Q: A tyrosine on a helix of the BolA-like protein from Dikarya lies in the middle of a site covered by a 71-residue minibinder. How do the two fit together?

The target is: MASQTPIEDAIRQKITAALKPTTLDIHNDSHLHAHHEPMQGVTSKETHFRVIITSESFQSKMQAARHRLVYSLLKDELAQEGGIHALQLRTMTPEEEAKRKAQEAEAE

The starting binder is: SEEDAAAYEAAVVKFNKGVARLLGDNPELVTAEEGEFVRPVRKIVERLAAGLSPPVAAALRETFEEQFGNQ

A model of the two together, with the target as the first chain:
């Protein structure tokens, strides 16, 4: 059966193949930006993504270099008509992710 | 404002397509020195900014710095 989310599938496949992430969270936020469309028909597409990537391959790389790499991996999806319009990235090493999760942990 | 938000989103679309095309046409830029990448990307940003209101142009420049600046 054909995928209902071809852009998300491509993001997942390409990022997984290239970066072997320990975390890959893909959020399609297109519906949050489509509320200005006619009320009877929201033609949601896969246009606005937040992608959170944790990979050991980001070790010792500045954020700009990490983002440049991701843009290169997804160049077709960014360039095509009806593809990605906005791409928000959060890129971490596993150590950085562990620090963030520790900070988010709550005690009562 | 709502008009500024829509203009910003449209500009981000063009910015992202421009960066993607640059990297597709010039794959060596992925591992190049930062200046070799940043220079043509800044050119894209400034071309887009010239057609935008000052607050939207400022927001687009900030997006460029967040994505590809040294942070």
């Amino acid at each position: 059966m054909a995928s209902q989310t071809p852009i998300e599938d491509a993001i997942r496949q390409k990022i997984t193949a290239a970066l072997k992430p320990t975390t890959l969270d893909i959020h399609n936020d297109s519906h949050l930006h489509a509320h200005h469309e006619p009320m009877q028909g929201v033609t949601s597409k896969e246009t606005h993504f937040r992608v959170i990537i944790t990979s050991e391959s980001f070790q010792s790389k500045m954020q700009a270099a990490r983002h440049r790499l991701v843009y290169s991996l997804l160049k077709d999806e960014l360039a095509q008509e009806g593809g990605i319009h906005a791409l928000q990235l959060r890129t971490m090493t596993p150590e950085e992710e562990a620090k963030r999760k520790a900070q988010e942990a709550e005690a009562e | 404002s709502e008009e500024d938000a829509a203009a910003y989103e449209a500009a981000v679309v063009k910015f992202n397509k421009g960066v993607a095309r640059l990297l597709g046409d010039n794959p060596e830029l992925v591992t190049a020195e930062e200046g070799e990448f940043v220079r043509p990307v800044r050119k894209i940003v400034e071309r887009l900014a010239a057609g935008l209101s000052p607050p939207v142009a400022a927001a687009l420049r900030e997006t460029f710095e967040e994505q590809f600046g040294n942070q």

A: That tyrosine is target Y71, met by binder N16, V19 and L23 from helix 1 and F68 from helix 4. Nearby, target R68 hydrogen-bonds to the binder's backbone at L29 and A32. However believable, all structures and outcomes here are computed, not measured.

Q: Each mutant is compared with the parent sequence, the best binder so far. What does N70->D do in the binder's tail?

A: It is predicted to be harmless. N70 rests against target M62, while aspartate finds no lasting partner, so that contact seems dispensable. The swap is not kept.

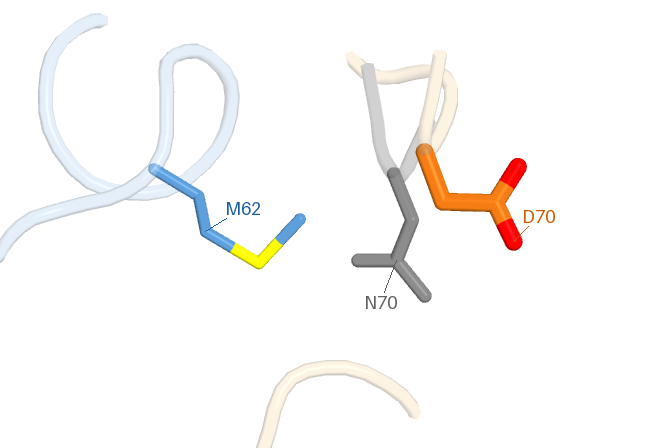
N70->D beside target M62, with the old side chain gray, the new one orange and target residues blue. In every panel, a dashed line is a polar contact in that particular model; the text goes by what most predictions agree on, which may be fewer bonds.

Q: What about L29->D in helix 2?

A: This mutant is predicted to bind more weakly. Position 29 loses its backbone hydrogen bond to target R68. New contacts, from binder E34 to target A65 and binder Q67 to the backbone of target L89, apparently do not compensate.

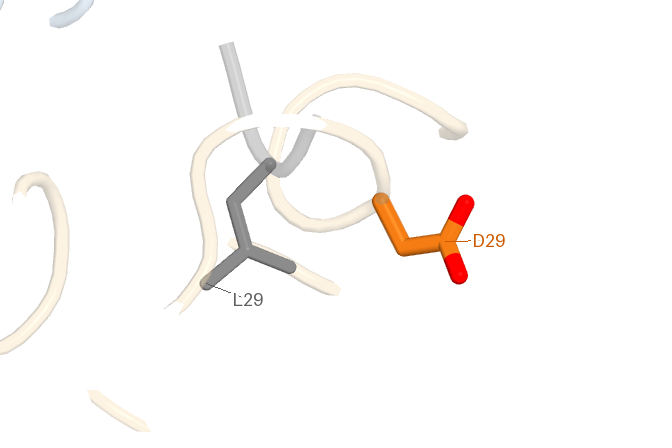
A close-up of binder swap L29->D.

Q: And T31->N, in the same helix?

A: It is about level by the score, so the parent sequence stays. Threonine has no steady contact, and asparagine only grazes target K61 and R68.

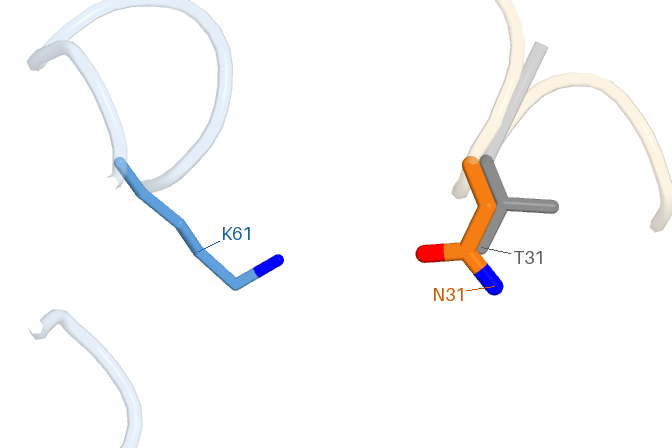
T31->N with target K61.

Q: How does E66->S in helix 4 fare?

A: Predicted binding is essentially unchanged. Both residues hydrogen-bond to target Q63 through the backbone, which probably explains why the side chain matters little.

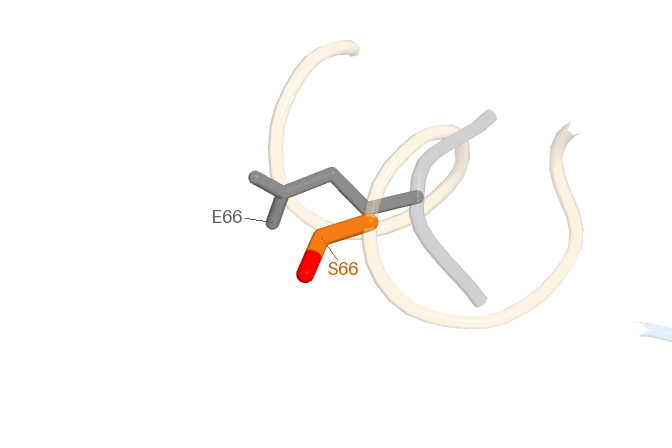
A close-up of binder swap E66->S.

Q: What happens with L29->E?

A: The mutant is expected to be a weaker binder. The backbone bond to target R68 gives way to a glancing touch. Both acidic replacements lose that bond despite arginine's positive charge, suggesting that leucine helps hold this stretch of backbone in position.

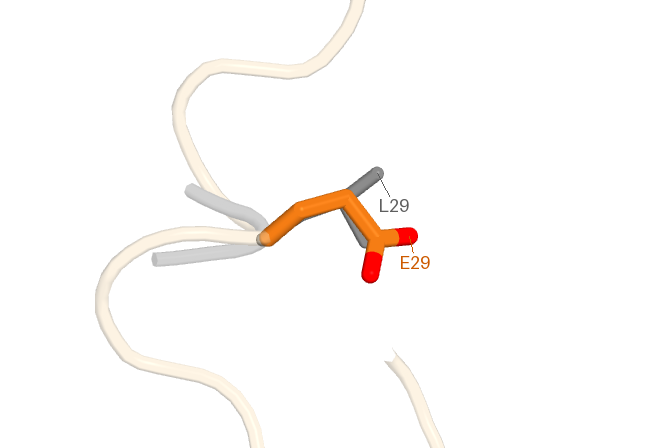
A close-up of binder swap L29->E.

Q: And next door, V30->A?

A: That is predicted to be harmless, and is not adopted. Valine's packing against target L69 is replaced by faint contact with target R68 and S72, while binder A20 picks up target A79.

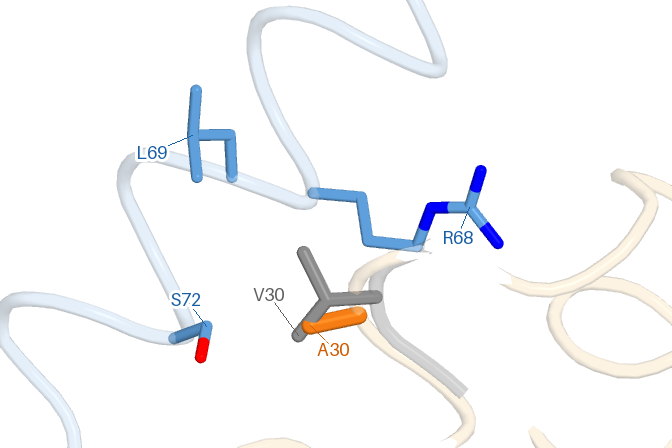
V30->A with target R68, L69 and S72.

Q: What does A57->R do in helix 4?

A: It makes no real difference by the score. Neither side chain steadily engages the target, so the added charge has no evident partner there.

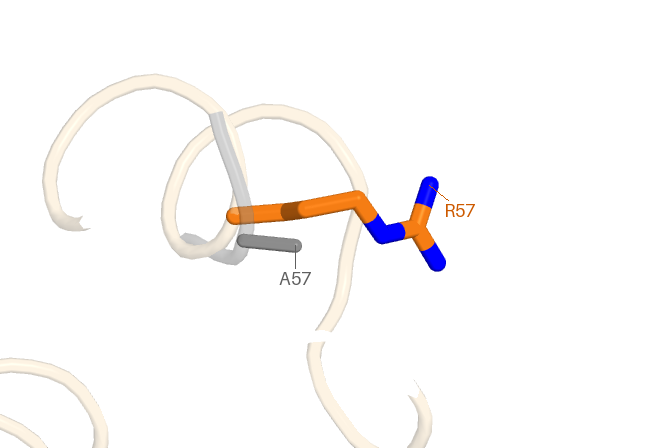
A close-up of binder swap A57->R.

Q: How about F68->Q, further along that helix?

A: It is predicted to be very harmful. Phenylalanine lies against target H67, R68 and Y71, whereas the mutant cannot be placed on the target with confidence. A polar amide is probably a poor substitute for a broad, nonpolar ring in this patch.

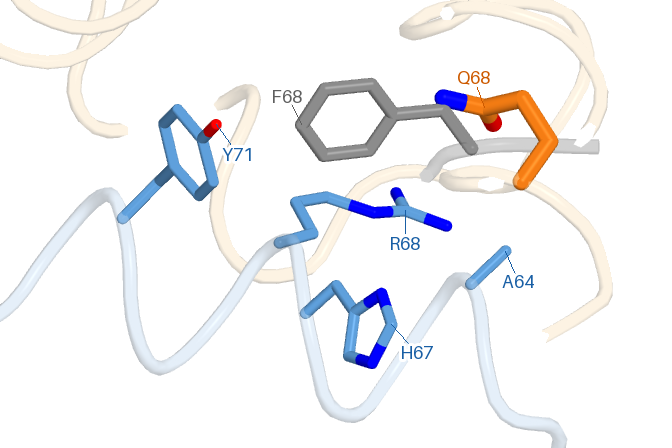
F68->Q laid onto the parent sequence's pose, with target A64, H67, R68 and Y71.

Q: And F68->L?

A: This mutant is inferior by the score. Leucine still reaches target H67 and Y71 but not R68, and binder Q67 loses a hydrogen bond to target H67. The setback is smaller than with glutamine, suggesting that nonpolar character does part of the job and the ring's size and shape add to it.

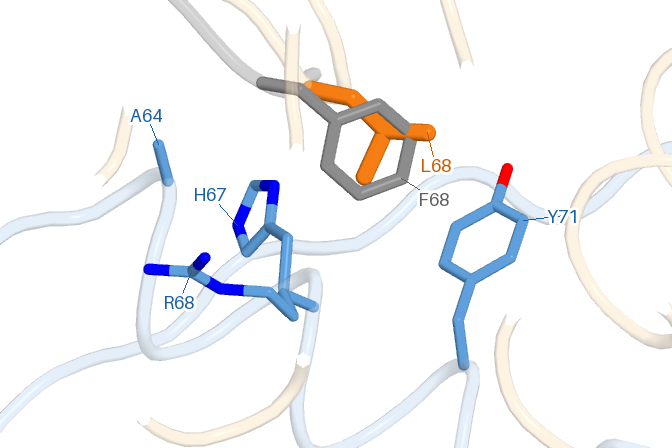
F68->L with target A64, H67, R68 and Y71.

Q: What comes of L23->I in helix 1?

A: Weaker binding is predicted. Both isomers sit against target Y71 and S72, so the contacts do not explain it. Isoleucine branches closer to the backbone and may suit this helix less well.

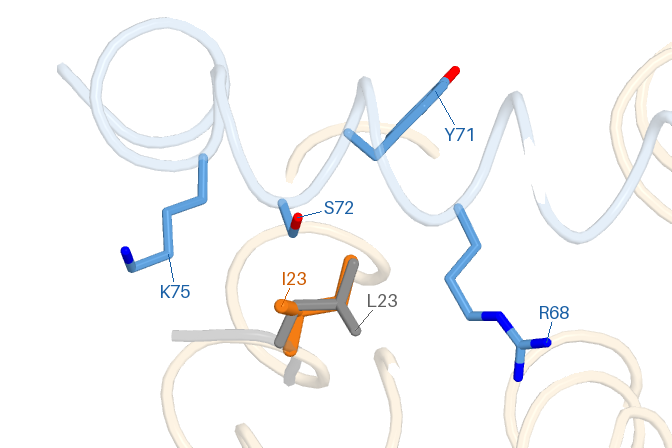
L23->I with target R68, Y71, S72 and K75.

Q: What about E33->Y, in the loop after helix 2?

A: The mutant is expected to be a far weaker binder. Glutamate only brushes target R68, yet with tyrosine no reliable arrangement of the complex emerges. So slight a contact hardly accounts for that; the loop's shape or charge may matter.

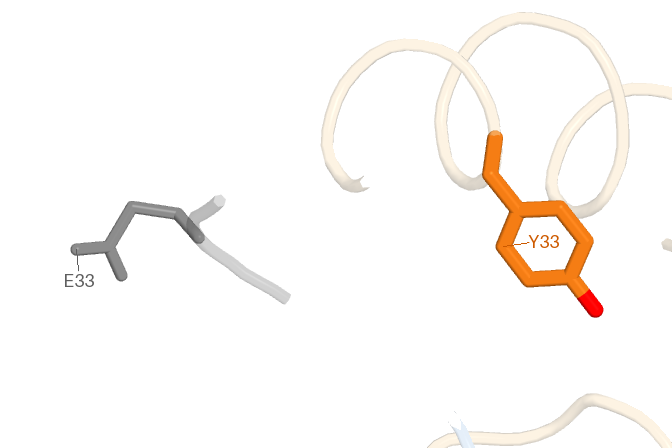
Binder swap E33->Y laid onto the parent sequence's pose.

Q: How does V13->R in helix 1 fare?

A: It is predicted to bind more tightly, and becomes the parent sequence. Valine simply leans on target H85. Arginine keeps that packing, hydrogen-bonds to the same histidine and forms a salt bridge with target E81, although binder N16 slips off target L78. Its length and charged tip plausibly suit this polar target loop.

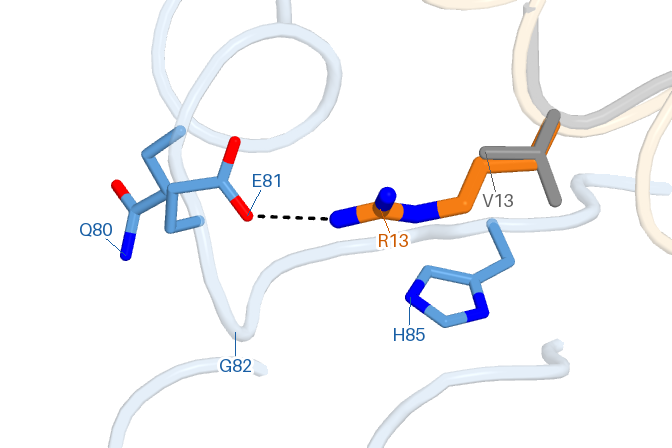
V13->R with target Q80, E81, G82 and H85.

Q: With binder R13 in place, what does A6->E do in that helix?

A: It roughly ties by the score and is not kept. Alanine scarcely reaches target H36, while glutamate packs against it and forms a hydrogen bond. Binder N16 regains target L78, but binder E9 loses its packing on target H33, so the changes may offset one another.

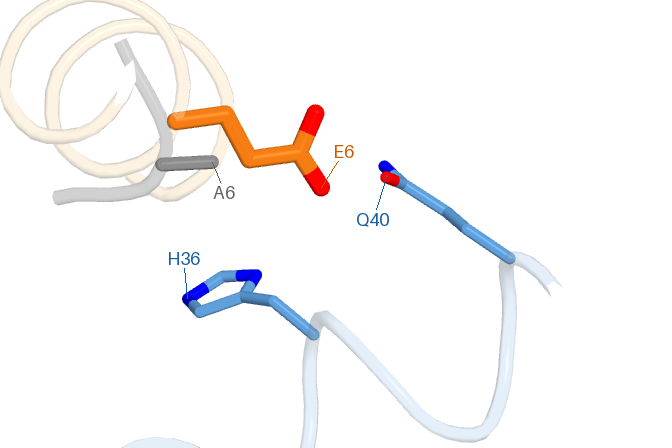
A6->E with target H36 and Q40.

Q: And E66->S on this parent sequence?

A: Again it is predicted to be harmless and is left behind. The backbone bond to target Q63 persists. Binder R13 and K17 lose salt bridges to target E81 without evident cost, which cautions against crediting R13's benefit to charge pairing alone.

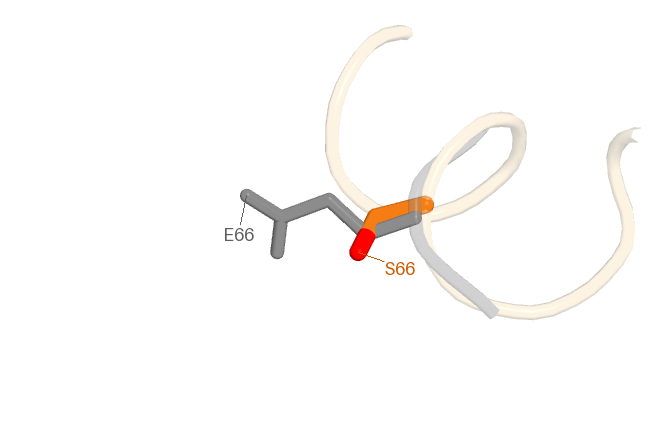
A close-up of binder swap E66->S.

Q: What happens with E34->L in helix 3?

A: The swap is predicted to be helpful, and joins R13 in the parent sequence. Glutamate only skims target M62, A64 and R68. Leucine settles against target M62, A64 and A65, and binder F68 also gains contact with target A64. This methionine and alanine surface likely suits a nonpolar side chain better than a carboxylate, which is costly to take out of water.

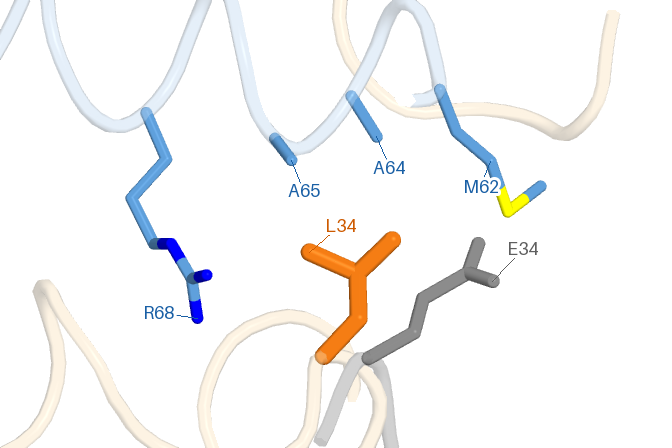
E34->L with target M62, A64, A65 and R68.

Q: How about Q67->F in helix 4?

A: It is far inferior by the score. Glutamine's side chain hydrogen-bonds to target H67 and the backbone of target L87. Phenylalanine retains only the bond from its own backbone to H67, and lies against target Y71 and L87. Binder A5 and F68 also lose contact with target H36 and A64, respectively. The new packing apparently cannot replace the polar bonds.

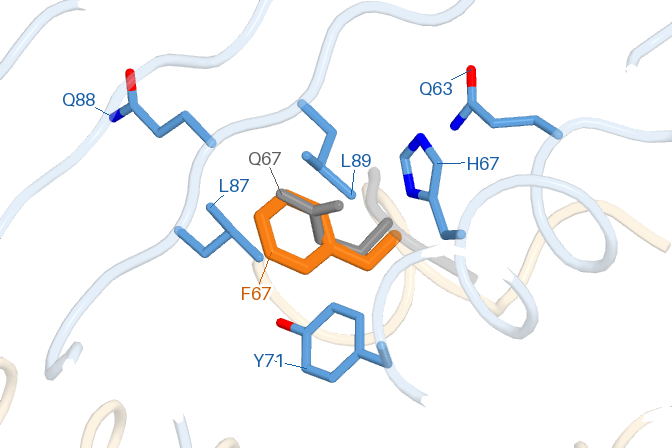
Q67->F with target Q63, H67, Y71, L87, Q88 and L89.

Q: Which design is best overall?

A: The one carrying V13->R/E34->L. It is predicted to bind far more tightly than the start, with a confidently modelled interface.

Its sequence is: SEEDAAAYEAAVRKFNKGVARLLGDNPELVTAELGEFVRPVRKIVERLAAGLSPPVAAALRETFEEQFGNQ

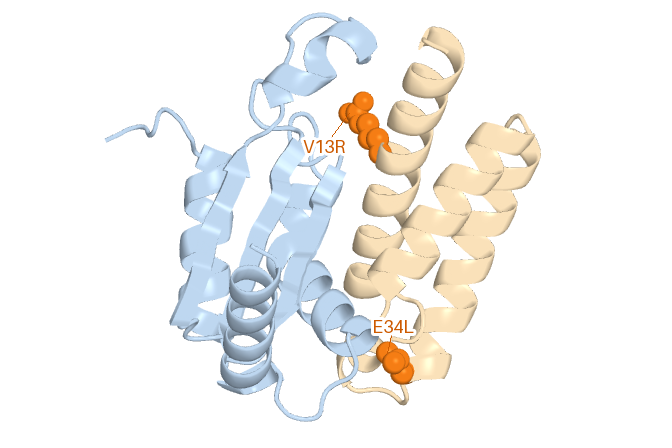
The whole final complex, with the target pale blue, the binder pale orange and the V13->R/E34->L side chains as orange spheres.

Q: What does this target want from a binder?

A: The predictions favor an aromatic ring at binder position 68 against target H67 and Y71, and glutamine at 67 to hydrogen-bond with target H67 and L87. They also favor a nonpolar side chain like leucine at binder 34 for target M62, A64 and A65, and a long hydrogen-bond donor like arginine at binder 13 for target H85 and E81. Binder E9 and N16 supply further hydrogen bonds, though no swap tests them.

They favor keeping binder L23 against target Y71 and S72, and binder L29 with its backbone bond to target R68. The changes to avoid in the binder are acids at 29, isoleucine at 23, tyrosine at 33, phenylalanine at 67 and loss of the ring at 68. Positions 6, 30, 31, 57, 66 and 70 tolerate the swaps tried, with no predicted gain.